Q: The target is bacterial 7,8-dihydroneopterin aldolase: MEIIRLNNMIFYAHHGYYRAERELGQKFEVDVEMECDLSRAVESDDLNDTINYKEVYEHISRIFNSSKFTLLETLADKIAQHILESFLVESVRIRVRKPQVSLNGFLDNVEVELFRSKGS

The starting nanobody, numbered sequentially along its chain, is: QVQLVESGGGLVQAGGSLRLSCAASGFTFSKNMMGWYRQAPGKQRELVAAITSTGFETYADFVEGRFTISRGNAKNTVYLQMNSLSVEDTAVYYCATGRPRGSSNWEGYWGQGTQVTVSS

Co-folded model of the target and the binder:
């Protein structure tokens, strides 16, 4: 099995629990790793035999912009399940980061990672 | 066994409209992605539109907003509303279900097709 990665996709969207997050929006960073069989694509050199990463990006962008979720976990799960349905992949790993949260200290971001596979 | 039966094709003048239907049986329709492909004489079969089990729609670039895919889960039927037809849309249109193989191909089942002919 081979892996295709889309690294650090950036979206501005209105997901979150707090009113300010939902009303003002914020930056989100997304990583996607897809486990897939690329043996045919390597043989054919044909875009139709591989995962079109432009389409993957466009689908994720539409999900980010077409809905609002309270939890990052819910958003990441929706993205993962959509990719599993729409693309010929065996598994997908999603990382979603949102920037700097208000705490009694500072950190770079909060990240949720989840993994989904066919049959799970 | 899986059966996909297309209907609604025919002869139409350029600028006209047609609505294609595909009745599906032999699988759990509501949990499966559905799609429409077309093939003109001497050309490769190409994706026209797809719709996920959750209603996420995708379209080929050549559609340019003219077609709409939809599904009626209660009727086990997928539809393609085609507006503003041109001679270049003349093809056999196929209903499909299964898993995409890359962005343009599917692994799964295909219907027999319905002819759409657009006259100038």

A: All structures and outcomes here are computed predictions, not measurements.

Q: Does G102S weaken the interaction with the target?

A: Yes, predicted binding is far weaker. Gly102 in CDR3 only grazes the target's Asn48, Thr50 and Leu88, yet with serine the binder cannot be placed reliably. Such light contacts don't explain the loss.

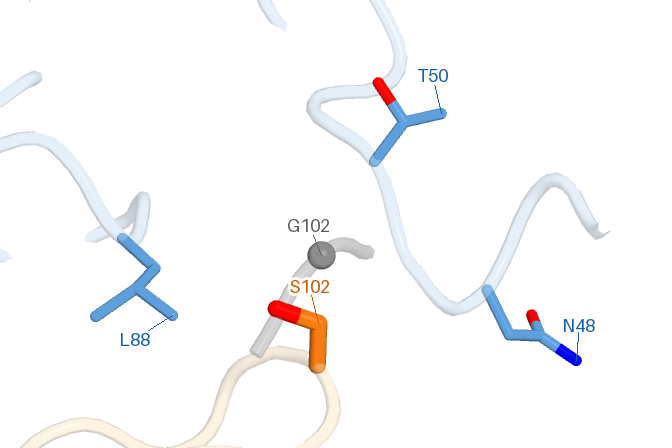
G102S, with the old residue gray, the new one orange, and target Asn48, Thr50 and Leu88 blue. Only one of the repeated predictions is pictured each time, with dashes for its possible hydrogen bonds; some don't hold up in repeat predictions, and the text doesn't count them.

Q: Would T58Q be preferred over the starting design?

A: No, the start is predicted to bind far better. Thr58 in CDR2 rests against target His59, and the mutant has no dependable binding mode. A longer polar side chain may suit this spot poorly.

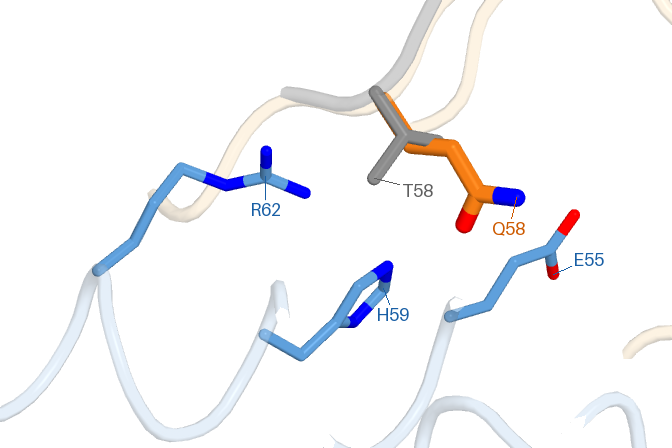
T58Q beside target Glu55, His59 and Arg62.

Q: How should F56D/R99K/R101G rank against the start?

A: Far below it in predicted binding. Originally, Phe56 covers target His59, Arg62, Ile63 and His82, Arg99 hydrogen-bonds to the backbone of target Val89, and Arg101 sits near the target's like-charged Arg40. The mutant's placement is uncertain. Trading the aromatic ring for a charge could be costly, but no edit is isolated.

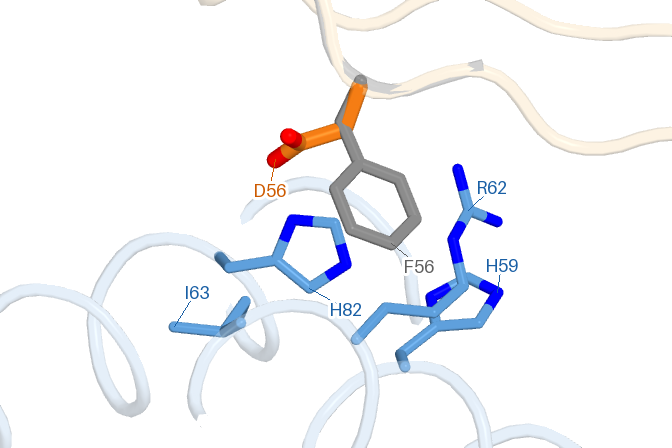
F56D overlaid on the earlier pose, with target His59, Arg62, Ile63 and His82.

Q: Is binding gained or reduced with T58Y/P100M/G102S?

A: Gained, by prediction, making this the current lead. Tyr58 keeps the contact with target His59. Pro100 only leaned on target Ser86, whereas Met100 also reaches Phe87 and forms backbone hydrogen bonds with Ser86 and Leu88. Ser102, harmful alone, now meets target Asn52, so its effect seems to depend on context.

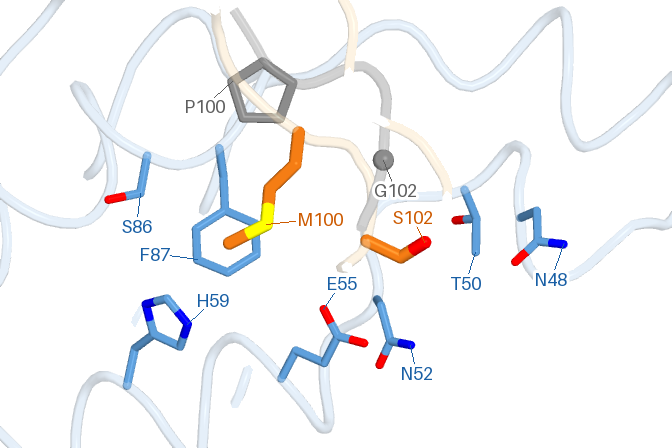
P100M and G102S with target Asn52, Ser86 and Phe87.

Q: True or false: relative to the current lead, M33H/T52Y/M100Q would favor binding.

A: False; it is expected to disfavor binding strongly. In the lead, Met33 and Thr52 touch target Glu85, and Met100 lies against target Ser86 and Phe87. No reliable complex emerges for the mutant, perhaps because added bulk and polarity disturb that shared patch.

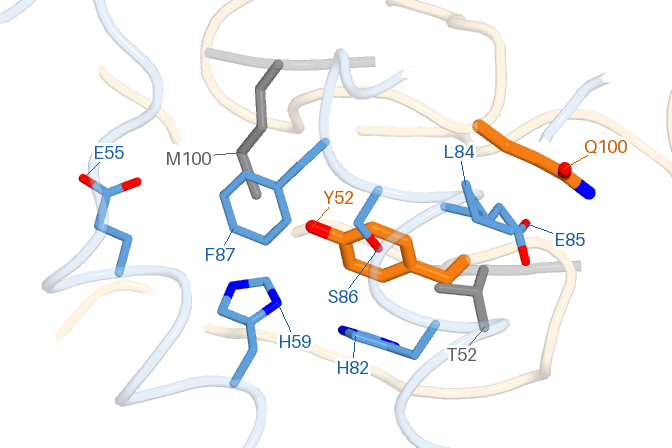
M100Q and T52Y overlaid on the earlier pose, with target Glu85, Ser86 and Phe87.

Q: Does R99A weaken the interaction?

A: Yes, the modelled interaction weakens. Arg99 hydrogen-bonds to the target backbone at Leu84, Phe87 and Val89 and lies along the neighboring residues. Alanine retains only packing against Phe87 and Leu88, suggesting that arginine's reach and hydrogen-bond donors matter.

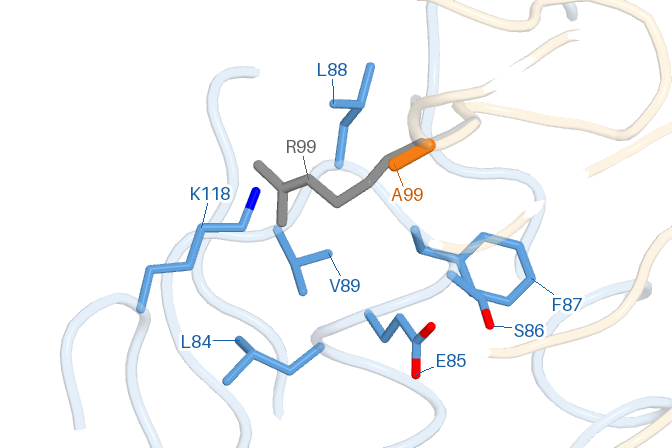
R99A with target Leu84 through Val89.

Q: Would S103H/S104H be preferred over the current lead?

A: Yes, it is predicted to bind better, and both edits carry forward. His103 keeps serine's backbone hydrogen bond to target Glu55, trades the side-chain bond for packing, and adds a hydrogen bond to target His59. Ser104 brushed target Asn48, while His104 has no lasting contact. Elsewhere, binder Tyr59 gains a backbone hydrogen bond and Asp61 a salt bridge, both with target Arg62.

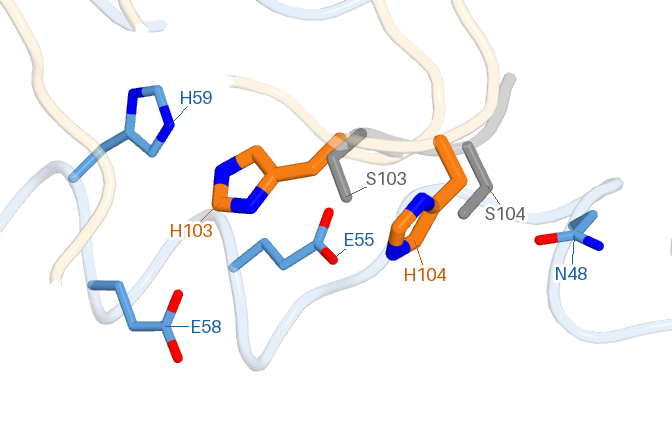
S103H and S104H with target Asn48, Glu55 and His59.

Q: Where does N32D/Y59R/R99N rank against the current lead?

A: Below it in computed binding. Binder position 32 still skims target Glu85, and position 59 keeps its backbone bond to target Arg62. Asn99 bonds to the target's Glu85 backbone and Lys118 but loses arginine's bonds to Leu84, Phe87 and Val89. That is the likeliest cause, given R99A.

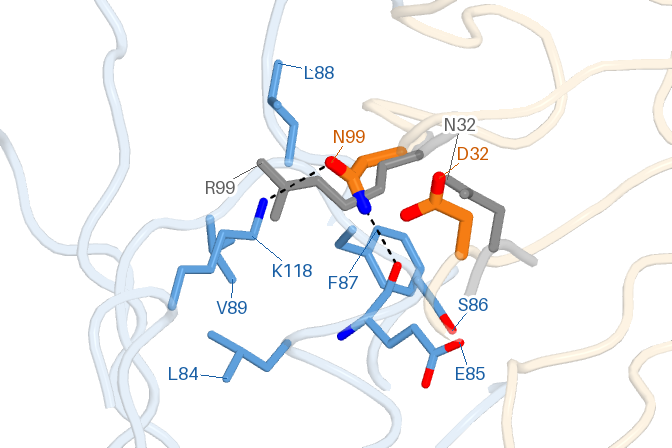
R99N and N32D with target Glu85, Phe87, Val89 and Lys118.

Q: Is binding gained or reduced with H103S?

A: Reduced, in the prediction. Serine hydrogen-bonds to target Glu55 but doesn't reach His59, and binder Met100 loses its packing against target Ser86. Since His104 remains, this reversion isolates a benefit of His103, probably from spanning Glu55 and His59 on the target helix.

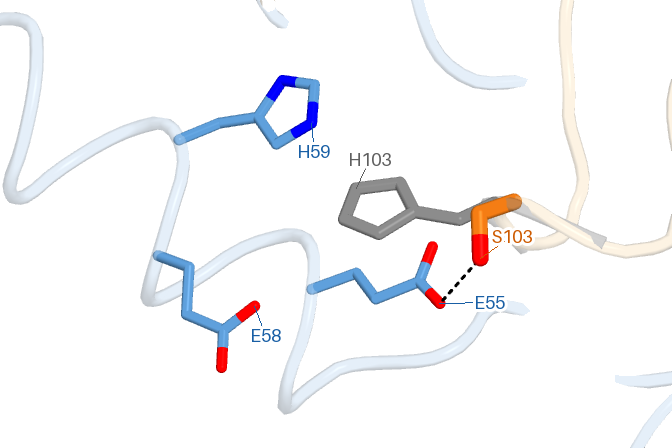
H103S with target Glu55, Glu58 and His59.

Q: True or false: F56N/Y58H would favor binding over the current lead.

A: False; predicted binding falls sharply. The lead's Phe56 contacts target Ile63 and His82, and its Tyr58 contacts target His59 and Arg62. The mutant finds no convincing fit, possibly because these helix faces need more nonpolar partners.

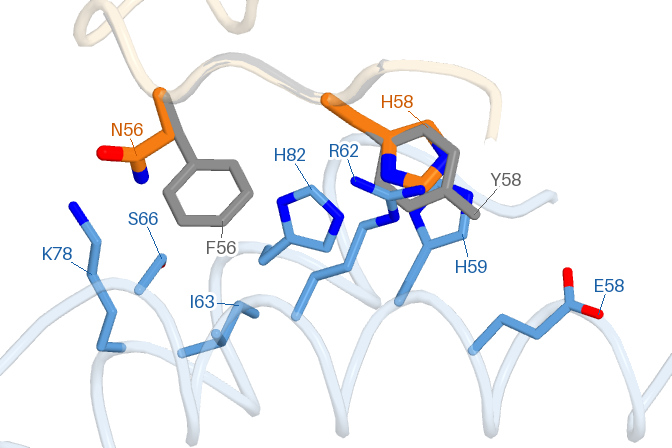
F56N and Y58H overlaid on the earlier pose, with target His59, Arg62, Ile63 and His82.

Q: Does M33L weaken the interaction?

A: No, the predicted interaction is essentially unaffected, and Met33 stays. Leucine still touches target Ser86, while a backbone hydrogen bond replaces the packing against Glu85. Either hydrophobic side chain seems adequate at this CDR1 position.

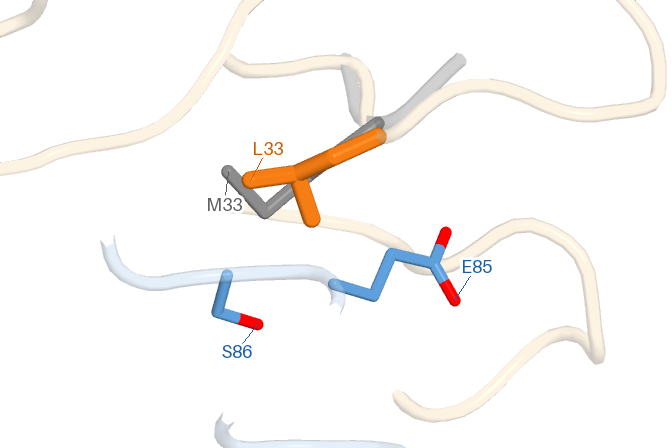
M33L with target Glu85 and Ser86.

Q: Would Y58S/N105Q be preferred over the current lead?

A: No, the lead is expected to bind far better. Serine removes the ring lying against target His59 and Arg62, and glutamine lengthens a side chain that bonds to the backbone of target Asn48. The mutant cannot be positioned with confidence, and either edit could be responsible.

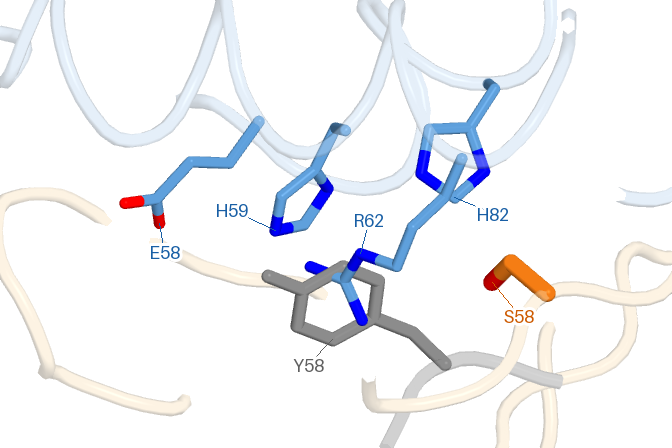
Y58S with target Glu58, His59, Arg62 and His82.

Q: How should Y58L rank against the current lead?

A: Above it in predicted binding, so Leu58 is kept. It holds on to target His59 but not Arg62. Binder Phe56 regains target His59, and Arg62 now bonds to the backbone of binder Glu57 instead of engaging Tyr59 and Asp61. A compact hydrophobic residue may let CDR2 settle better.

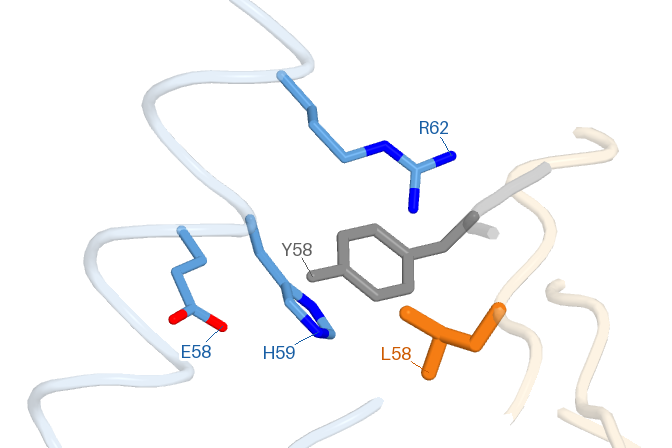
Y58L with target Glu58, His59 and Arg62.

Q: Is binding gained or reduced with E57K/R101K/N105Y?

A: Predicted binding is reduced. Lys57 preserves the backbone bond to target Arg62, but Lys101 and Tyr105 lose hydrogen bonds to the target backbone at Asp49 and Asn48, respectively. Salt bridges from binder Arg99 to target Glu90 and binder Glu107 to target Arg40 also disappear. Any of these losses could contribute.

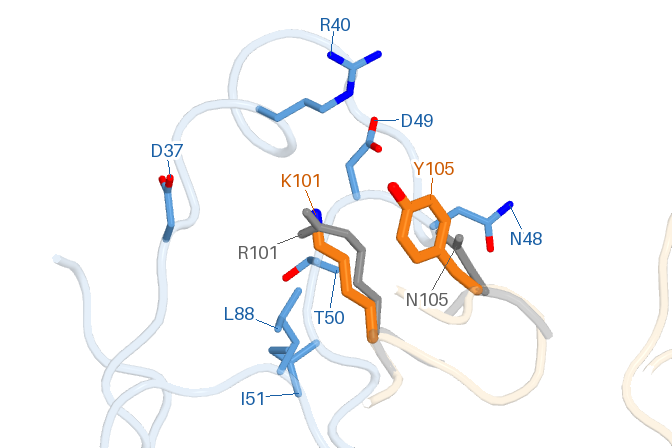
R101K and N105Y with target Arg40, Asn48 and Asp49.

Q: True or false: M100P would favor binding over the current lead.

A: False; modelled binding is much worse. Met100 nestles against target His59, Ser86 and Phe87 and pairs its backbone with Ser86 and Leu88. Restoring proline leaves no trustworthy pose. Proline lacks both methionine's reach and a backbone NH, which plausibly explains the drop.

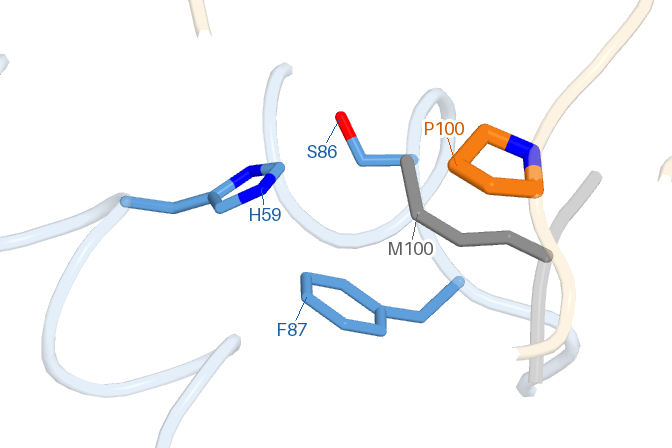
M100P with target His59, Ser86 and Phe87.

Q: Does M33H/R99I/R101S weaken the interaction?

A: Yes, severely, according to the prediction. In the lead, Met33 contacts target Glu85 and Ser86, while the two arginines bond to the target backbone at Phe87, Val89 and Asp49. Isoleucine and serine are unlikely to replace those bonds, but the mutant's pose is unresolved and the effects can't be separated.

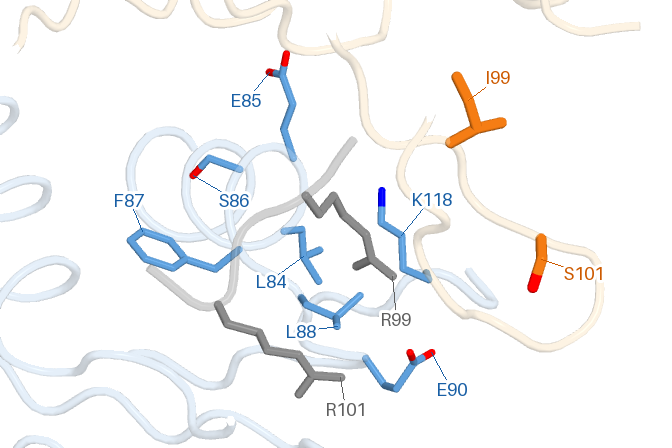
R99I and R101S overlaid on the earlier pose, with target Phe87, Leu88 and Glu90.

Q: Would T52K be preferred over the current lead?

A: No, the lead's computed binding is far better. Thr52 sits against target Glu85. Lysine keeps that contact and adds hydrogen bonds to target His82 and Ser86, but binder Phe56 and Met100 lose target His59, and Arg99 loses its salt bridge. The longer side chain may gain local bonds at the expense of the wider fit.

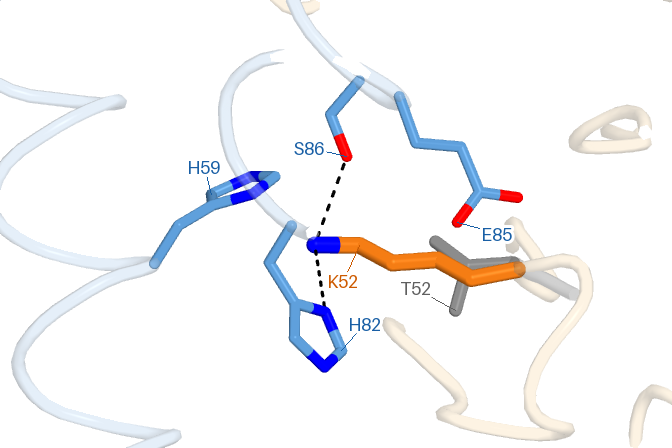
T52K with target His59, His82, Glu85 and Ser86.

Q: Where does F56T/M100V/H103Y rank against the current lead?

A: Far below it in predicted binding. All three original residues contact target His59, and the mutant has no well-defined placement. Shortening two side chains while enlarging the third may break up that cluster.

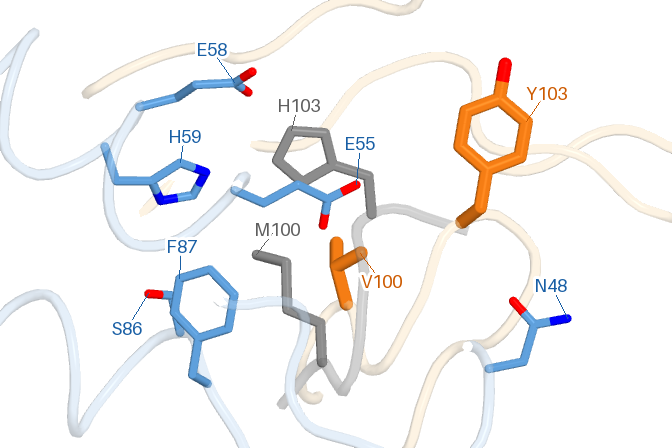
H103Y and M100V overlaid on the earlier pose, with target Glu55, His59 and Phe87.

Q: Is binding gained or reduced with N32Y/F56Q?

A: Greatly reduced, as modelled. Tyr32 loses asparagine's faint touch on target Glu85. Gln56 leaves the target patch of His59, Arg62, Ile63 and His82 to bond with the backbone of Lys78, and binder Glu57 loses its bond to Arg62. Lost aromatic packing is the likelier cause, though it isn't isolated.

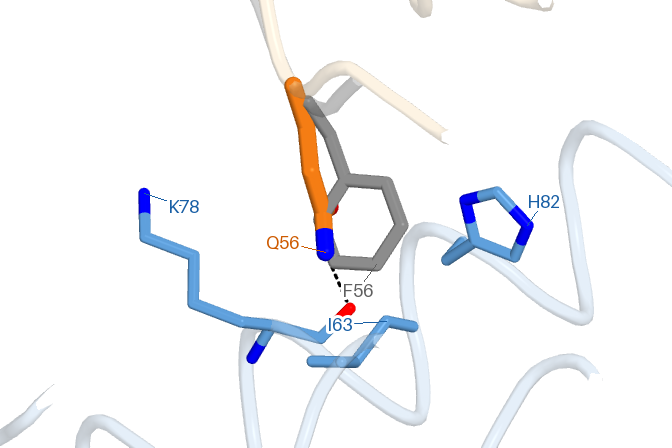
F56Q with target Ile63, Lys78 and His82, the old binder overlaid on the new pose.

Q: Which design is best overall?

A: The one carrying T58L/P100M/G102S/S103H/S104H, predicted to bind far better than the start and with a confidently modelled interface: QVQLVESGGGLVQAGGSLRLSCAASGFTFSKNMMGWYRQAPGKQRELVAAITSTGFELYADFVEGRFTISRGNAKNTVYLQMNSLSVEDTAVYYCATGRMRSHHNWEGYWGQGTQVTVSS

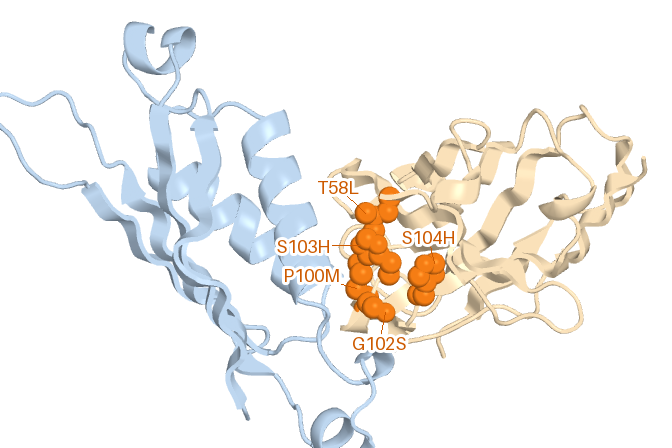
The final complex, target pale blue and binder pale orange, with side chains changed from the start as orange spheres.

Q: What does this target want from a binder?

A: The predictions favor nonpolar packing around target His59 from binder Phe56, Leu58 and Met100, with His103 linking target Glu55 and His59. Along the target's Ser86 to Glu90, they favor backbone pairing from Met100 and the long hydrogen-bonding reach of Arg99. Binder Arg101 and Asn105 bond to the target loop at Asp49 and Asn48, though neither is edited alone. Near target Glu85, the binder's small Thr52 and Ser53 fit, and position 33 accepts methionine or leucine.

They disfavor glutamine at binder position 58, lysine at 52, alanine at 99 and proline at 100, as well as every combination that puts a polar residue at 56. Serine at 102 fares badly on its own, and new hydrogen bonds appear not to pay when the surrounding packing is lost.